The binder, an antibody Fv, covers a largely helical surface of a DUF3077 domain-containing protein from Pseudomonas, where aliphatic and aromatic side chains lie among polar and charged ones.

Target: MPLREALEQVSQLLFHAKHLARDAALERDDRYAWAAHYFSEMGKAIVDDLCLGSWPAAGEGQRAG

Starting binder: VH: QVQLVQSGAEVKKPGSSVKVSCKASGGIYIIQFIGWVRQAPGQGLEWVGSVWPYLGKANYARKFQGRVTITADKSSNIAYMELTSLRFEDTAVYYCARAELKLNSEHIPFGHLHFDVWGQGTTVTVSS VL: QSALTQPPSASGSPGQSVTISCTGTYNDRGYRYSVSWYQQHAGKVPKLMIFEGSNRASGVPDRFSGSKSGNTASLTVSGLQAEDEADYYCSSFIYKHEKWVFGGGTKLTVL

A model of the two together, with the target as the first chain:
């Protein structure tokens, strides 16, 4: 999947996670909190996957530039 | 349009294993899930488990923990359910179904995951 | 055991209304927004009718409606027709456990 599309998905996941977290606080309802946690977990998993795919191996990295 | 096409009927002996496939025509997106739901003759729908194909993360109903493995091959858009140590009571129709966590730009109602597309079902018969 | 409880059967005559209940055993009483309803005719695959408690899926007639009160979700079928005779299941996704649950199903008979 192209990097831009993955980042757009993460942006949407985080958008919903932050609103669900706010709703959890306002409604005092842990179901919103568990939903926010779920969306955050998915967003983090996608970012971690992207970082592994794009992170240079030790010694390849930015010192060459 | 997404369609789910399952592998054909299976007749198995007790103690054996079965592996059912579910191919998604139209692809599987990052935030889609493939669930497996079974229905024994004359009985209701029973969730078996699901997988998030992007990372292969699976969850199983407690009843099937240890006997079921649900996987996905996102390059081929095929999900699999393998059930081992088959018993007579595992005789059922096994459905795959898709859930999508829709992420439009507004706000999302929580509890958004539901099975909107269903496969045709695969009959698994366990008999001697 | 099922986390969602439905009556095993319901009936009504053509033109009447029938309401099928779905009560959660986990006291969340199923996240009100996560309850969906499925229709299954004999020998057919299930079909999504209602999602997020009250939203009709595409192509579902407006005589099917979902509602909720407290810990109980309800499916109401008004103006009953013969083709409404089917099994109806409620379902919920539990974010805390990352799992789906189904009710035991309700057989709707049109008299």
């Amino acid at each position: 999947m192209p990097l831009r599309e993955a980042l757009e998905q993460v942006s949407q996941l985080l958008f919903h996670a932050k609103h669900l977290a706010r709703d959890a606080a306002l409604e005092r309802d842990d179901r919103y909190a568990w939903a926010a946690h779920y969306f955050s977990e998915m967003g983090k998993a996608i970012v971690d996957d992207l970082c592994l795919g794009s992170w240079p191996a030790a010694g390849e990295g930015q010192r060459a530039g | 349009q997404v369609q789910l096409v399952q592998s054909g009927a299976e007749v198995k002996k007790p103690g054996s294993s079965v592996k059912v496939s579910c191919k998604a025509s139209g692809g599987i997106y990052i935030i889609q899930f493939i669930g497996w739901v079974r229905q024994a003759p004359g009985q209701g729908l029973e969730w078996v488990g699901s997988v998030w194909p992007y990372l292969g993360k699976a969850n199983y109903a407690r009843k099937f923990q240890g006997r079921v493995t649900i996987t996905a091959d996102k390059s081929s858009n095929i999900a699999y359910m393998e059930l081992t140590s088959l018993r007579f009571e595992d005789t059922a129709v096994y459905y795959c179904a898709r859930a999508e966590l829709k992420l439009n730009s507004e706000h999302i109602p929580f509890g958004h995951l539901h099975f909107d597309v269903w496969g045709q079902g695969t009959t698994v018969t366990v008999s001697s | 055991q099922s986390a969602l409880t439905q009556p095993p059967s319901a009936s009504g005559s053509p033109g009447q209304s029938v309401t099928i209940s779905c009560t959660g055993t986990y006291n969340d009483r199923g996240y009100r927004y996560s309850v969906s309803w499925y229709q299954q005719h004999a020998g057919k695959v299930p079909k999504l009718m209602i999602f997020e408690g009250s939203n009709r899926a595409s192509g579902v007639p407006d005589r099917f409606s979902g509602s909720k009160s407290g810990n109980t979700a309800s499916l109401t079928v008004s103006g009953l027709q013969a083709e409404d005779e089917a099994d109806y299941y409620c379902s919920s996704f539990i974010y805390k456990h990352e799992k789906w649950v189904f009710g035991g199903g309700t057989k709707l008979t049109v008299l």

Numbering runs sequentially along each chain; binder residues are marked heavy-chain or light-chain. However plausible, the structures and binding effects here are computed rather than measured. Each variant is made from, and compared with, the best so far, called the working design.

Does heavy-chain I108S improve predicted binding to the target?

Result: No, it is roughly neutral, and the swap is not kept. The CDR-H3 isoleucine rests against target H16 and F39, while serine only grazes H16. Neighbouring heavy-chain P109 gains a backbone hydrogen bond to target H16 and contact with L20, which may compensate.

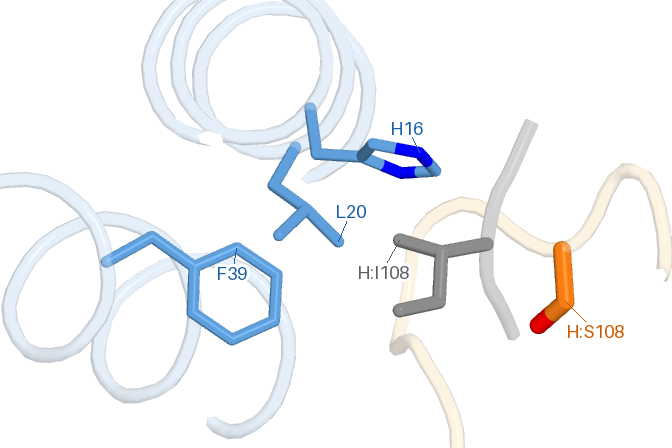
Heavy-chain I108S near target H16, L20 and F39, with the old side chain gray, the new one orange and target residues blue. Here and below, any dashes link polar atoms that lie close in one sampled model; some don't hold up in repeat predictions, and the text doesn't count them.

In which direction do heavy-chain I31P and I108T shift predicted affinity?

Result: Downward. Heavy-chain I31, in CDR-H1, normally meets target L13 and M42, and heavy-chain I108 meets target H16 and F39. The variant cannot be placed reliably. Proline may distort its loop, but the swaps are not tested separately.

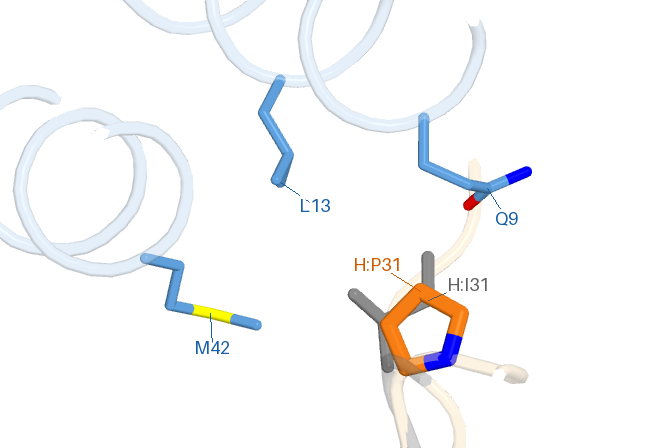
Heavy-chain I31P with target Q9, L13 and M42.

Do heavy-chain Y54H and E106Y make this a weaker binder?

Result: Yes, it is predicted to be weaker, with no dependable pose. The CDR-H2 tyrosine lies against target I46 and hydrogen-bonds to D49, whereas the CDR-H3 glutamate only brushes target F15 and H16. Histidine may lack the reach, or the new tyrosine may fit poorly.

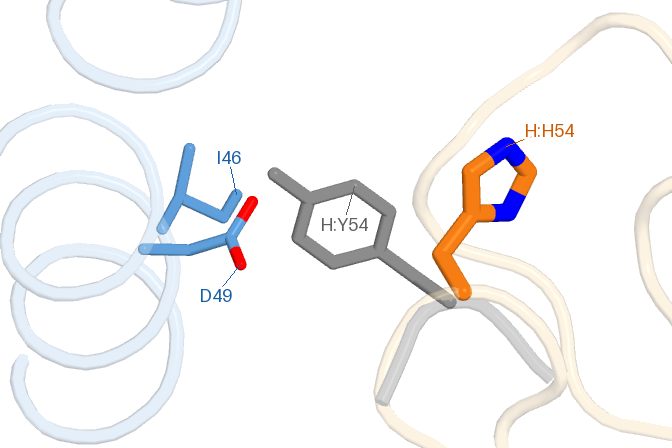
Heavy-chain Y54H with target I46 and D49.

Would heavy-chain I108L with light-chain D28E make the binder better?

Result: Probably not; the prediction looks worse. Leucine gives up target H16 and F39 for a glancing touch on Y32, and the CDR-L1 glutamate loses aspartate's faint contact with target R31. The binder shifts: light-chain Y95 gains a backbone hydrogen bond to target Y38, but heavy-chain F110 leaves target Y32.

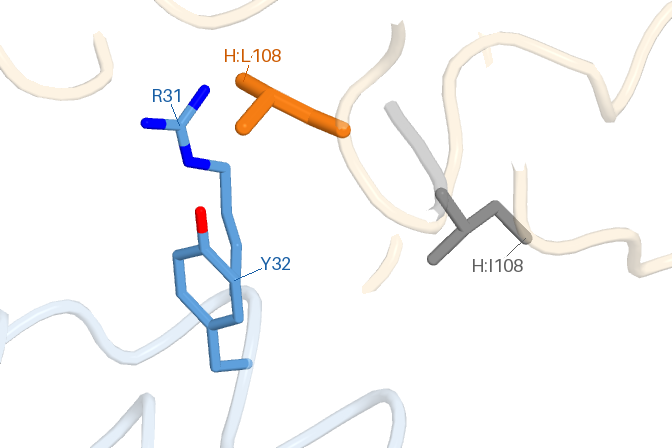
Heavy-chain I108L with target R31 and Y32.

Do heavy-chain I31F and W52L improve binding?

Result: No, predicted binding worsens and the pose is uncertain. Both original residues touch target M42, with the CDR-H2 tryptophan also covering A45 and I46. The replacements remain hydrophobic, suggesting that shape matters too.

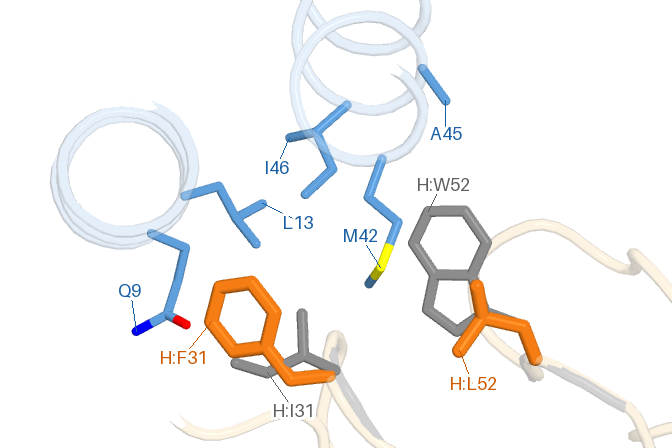
Heavy-chain I31F and W52L with target L13, M42, A45 and I46.

Which way does affinity move with heavy-chain I30D and light-chain Y31M?

Result: Sharply downward in the prediction, with no reliable pose. The CDR-H1 isoleucine sits against target M1 and I46, and the CDR-L1 tyrosine against target R31. A charge beside nonpolar residues is plausibly costly, though losing the ring may contribute.

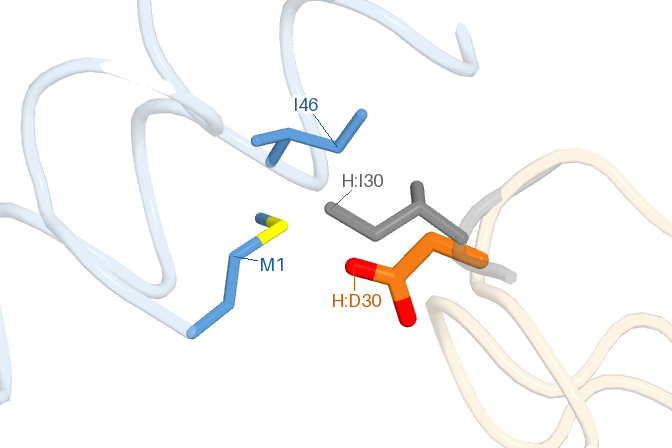
Heavy-chain I30D with target M1 and I46.

Does heavy-chain L103S weaken binding?

Result: Yes, computed binding is far weaker. This CDR-H3 leucine nestles among target Q12, L13 and H16, and with serine no trustworthy pose emerges. Serine is probably too small and polar to fill that space.

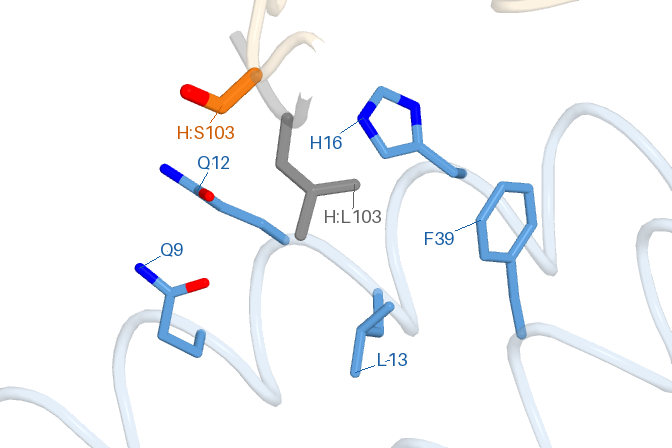
Heavy-chain L103S with target Q12, L13, H16 and F39.

Would heavy-chain F33Y make the binder better?

Result: Probably not; it is predicted to be worse. The CDR-H1 phenylalanine only skims target Y38 and M42, yet adding a hydroxyl leaves the pose uncertain. These light contacts do not explain the loss.

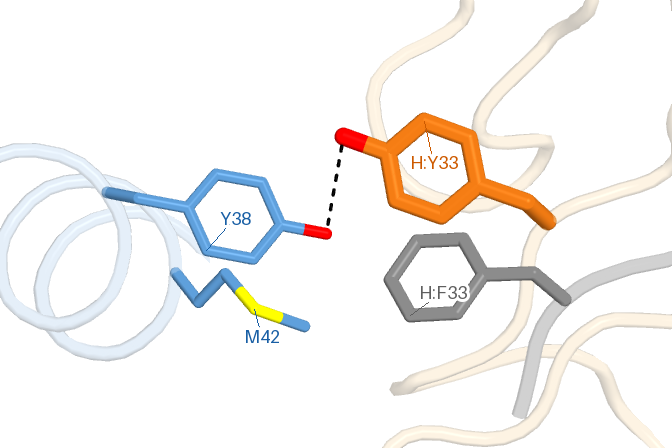
Heavy-chain F33Y with target Y38 and M42.

Does light-chain R32I improve binding?

Result: Yes, predicted binding improves, and the swap joins the working design. The CDR-L1 arginine hardly meets target R31, whereas isoleucine makes a backbone hydrogen bond to it. Removing a positive charge near another may let the loop settle.

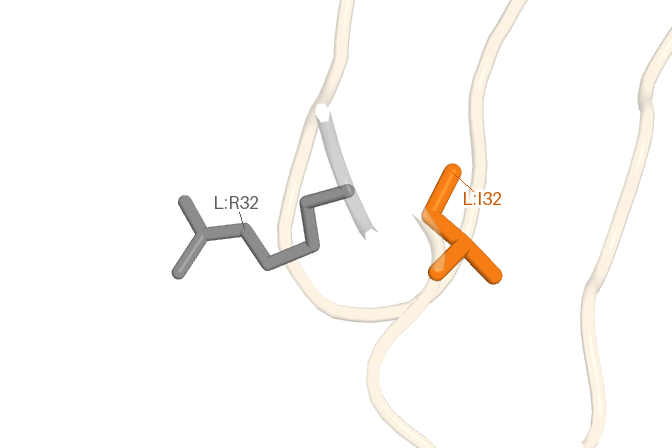
Light-chain R32I, with no target residue close enough to be drawn.

In which direction does heavy-chain K57P shift affinity?

Result: Downward; predicted affinity drops steeply. The CDR-H2 lysine's salt bridge with target E41 disappears, and proline makes no lasting contact. The pose shifts, separating heavy-chain I30 from target A6 and heavy-chain I31 from target Q9 and M42. Both the lost charge and proline's backbone constraint may matter.

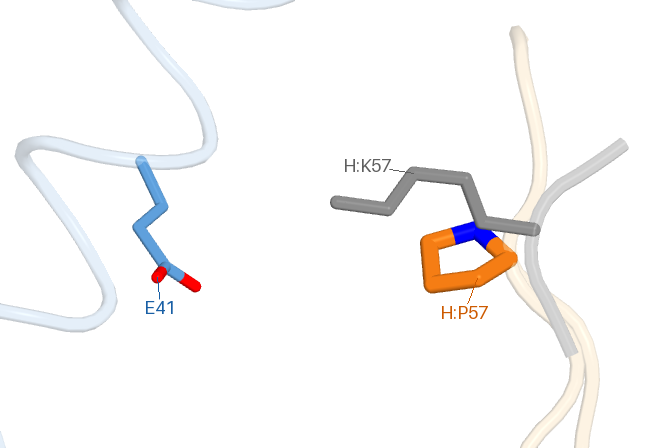
Heavy-chain K57P with target E41.

Do heavy-chain Y54F and light-chain Y31F make this a weaker binder?

Result: Yes, modelled binding is weaker. The heavy-chain ring keeps target I46 and D49 and adds M1, but cannot hydrogen-bond to D49. The light-chain ring loses a faint contact with target R31. The missing hydrogen bond is a plausible cause, though not isolated.

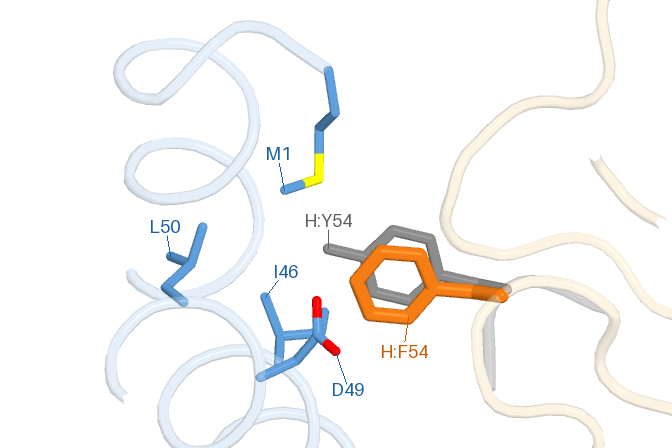
Heavy-chain Y54F with target M1, I46, D49 and L50.

Would heavy-chain L103I and G111P make the binder better?

Result: Probably, yes; the prediction improves, and both CDR-H3 swaps are kept. Isoleucine retains target Q12, L13 and H16, though a backbone hydrogen bond to H16 is lost here. Where glycine has no stable contact, proline fits against target H16, L20 and F39, perhaps also stiffening the loop. Heavy-chain F110 gains target A35, and light-chain Y33 meets and hydrogen-bonds to target Y32.

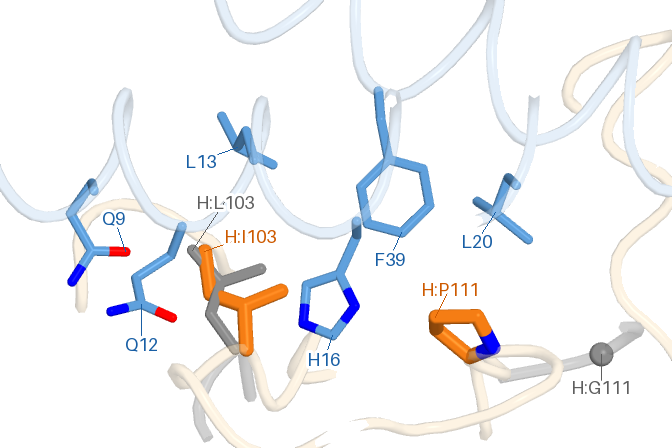
Heavy-chain L103I and G111P with target Q12, L13, H16, L20 and F39.

Do heavy-chain Y29F and F33K improve binding?

Result: Yes, binding is predicted to improve, and both CDR-H1 swaps carry forward. Neither ring at heavy-chain 29 engages the target steadily. At heavy-chain 33, phenylalanine's contact with target M42 gives way to lysine lying along target Y38 and hydrogen-bonding to it, a role suited to a long chain with a polar tip. Heavy-chain I103 gains target F39, and heavy-chain L113 gains target Y38. The credit belongs to the pair.

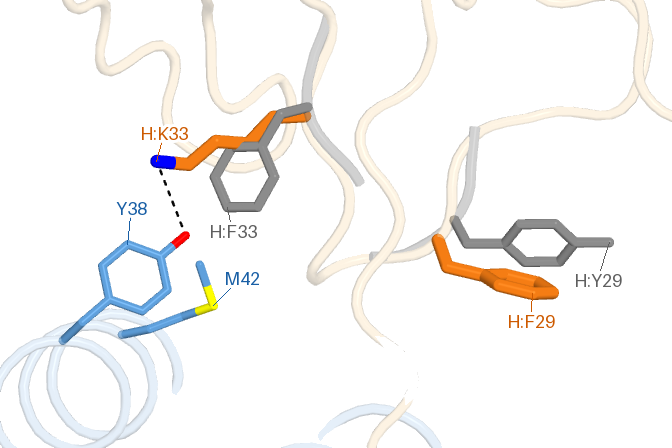
Heavy-chain F33K and Y29F with target Y38 and M42.

Which way does affinity move with heavy-chain Y54N and light-chain F93R?

Result: Far downward, by prediction, and no convincing pose remains. The swaps remove one ring from target I46 and D49 and another, in CDR-L3, from target Y38. Short asparagine and charged arginine probably replace those broad surfaces poorly.

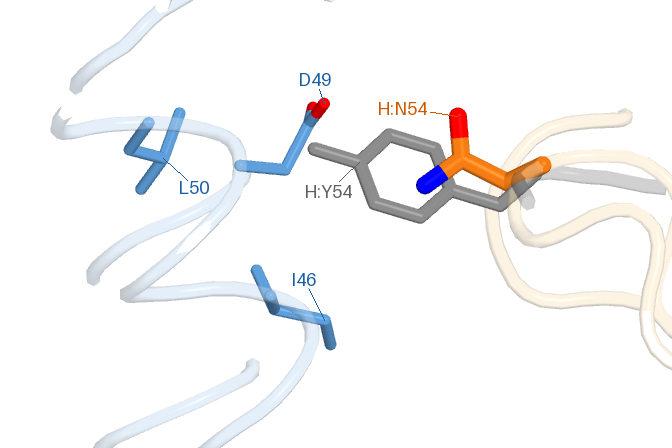
Heavy-chain Y54N with target I46, D49 and L50.

Do heavy-chain K33T and P111S weaken binding?

Result: Yes, predicted binding is much weaker. Threonine loses lysine's hold on target Y38, and serine loses proline's on target H16, L20 and F39. Heavy-chain I30 also leaves target A6, and light-chain Y33 loses its hydrogen bond to target Y32. This suggests that one or both replaced residues support the wider interface.

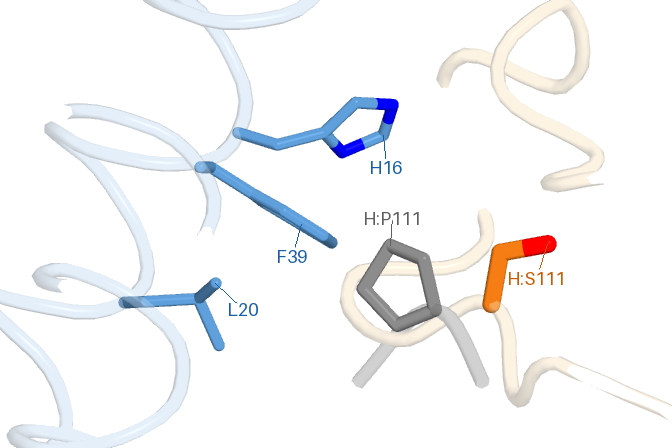
Heavy-chain P111S with target H16, L20 and F39.

Would heavy-chain I103S with light-chain K96T make the binder better?

Result: Probably not; the prediction looks far worse. Isoleucine's contacts with target Q12, L13, H16 and F39 vanish as the binder adopts a different pose, with serine grazing target W34 and H37. The CDR-L3 position moves from target W34 to W55. The loss echoes the earlier serine at heavy-chain 103.

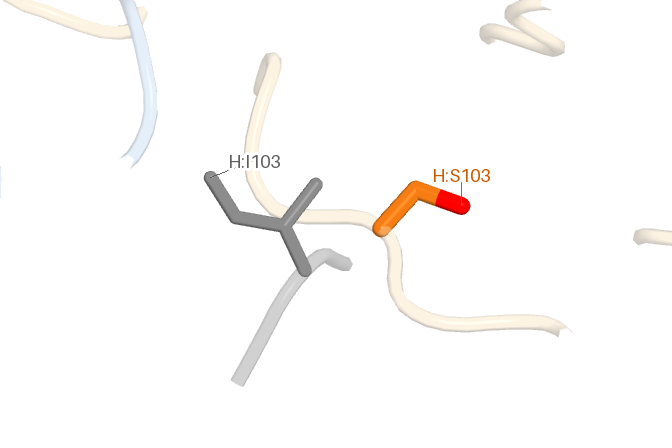
Heavy-chain I103S, with no target residue close enough to be drawn.

Does light-chain Y95H improve binding?

Result: No, predicted binding is far worse. The CDR-L3 tyrosine spans target W34, A35, Y38 and F39; histidine keeps all but W34. Heavy-chain I103 also loses target L13 and F39, so the smaller, more polar ring may loosen neighbouring contacts.

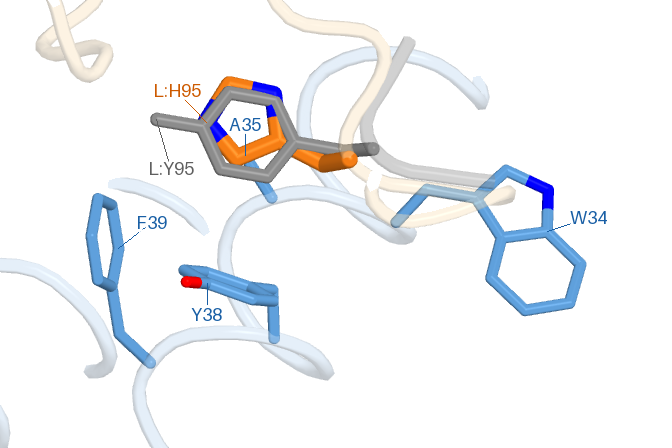
Light-chain Y95H with target W34, A35, Y38 and F39.

The best design carries light-chain R32I and heavy-chain Y29F, F33K, L103I and G111P, and is predicted to bind far better than the start.

Final binder: VH: QVQLVQSGAEVKKPGSSVKVSCKASGGIFIIQKIGWVRQAPGQGLEWVGSVWPYLGKANYARKFQGRVTITADKSSNIAYMELTSLRFEDTAVYYCARAELKINSEHIPFPHLHFDVWGQGTTVTVSS VL: QSALTQPPSASGSPGQSVTISCTGTYNDRGYIYSVSWYQQHAGKVPKLMIFEGSNRASGVPDRFSGSKSGNTASLTVSGLQAEDEADYYCSSFIYKHEKWVFGGGTKLTVL

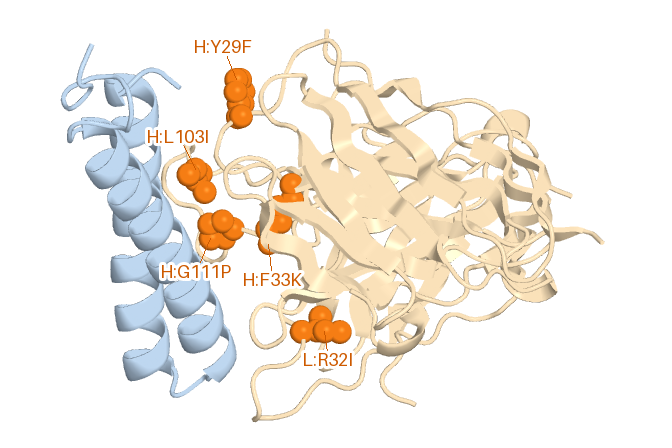
The final complex, with the target pale blue, the binder pale orange and side chains that differ from the start as orange spheres.

The predictions favor nonpolar cover around target L13, H16, L20 and F39, from leucine or isoleucine at heavy-chain 103 and proline at heavy-chain 111. Around target W34 and Y38 they favor aromatic light-chain Y95 and F93, and over target M42 and I46, hydrophobic heavy-chain I30, I31 and W52. The favored polar partners are heavy-chain K57 for target E41, heavy-chain Y54 for target D49 and heavy-chain K33 for target Y38, with uncharged light-chain I32 near target R31. Many of these preferences rest on paired swaps.

Heavy-chain 108 tolerates serine, but single swaps argue against serine at heavy-chain 103, proline at heavy-chain 57, tyrosine at heavy-chain 33 and histidine at light-chain 95. More broadly, the predictions favor keeping the central hydrophobic contacts filled and the hydrogen bonds and salt bridge intact.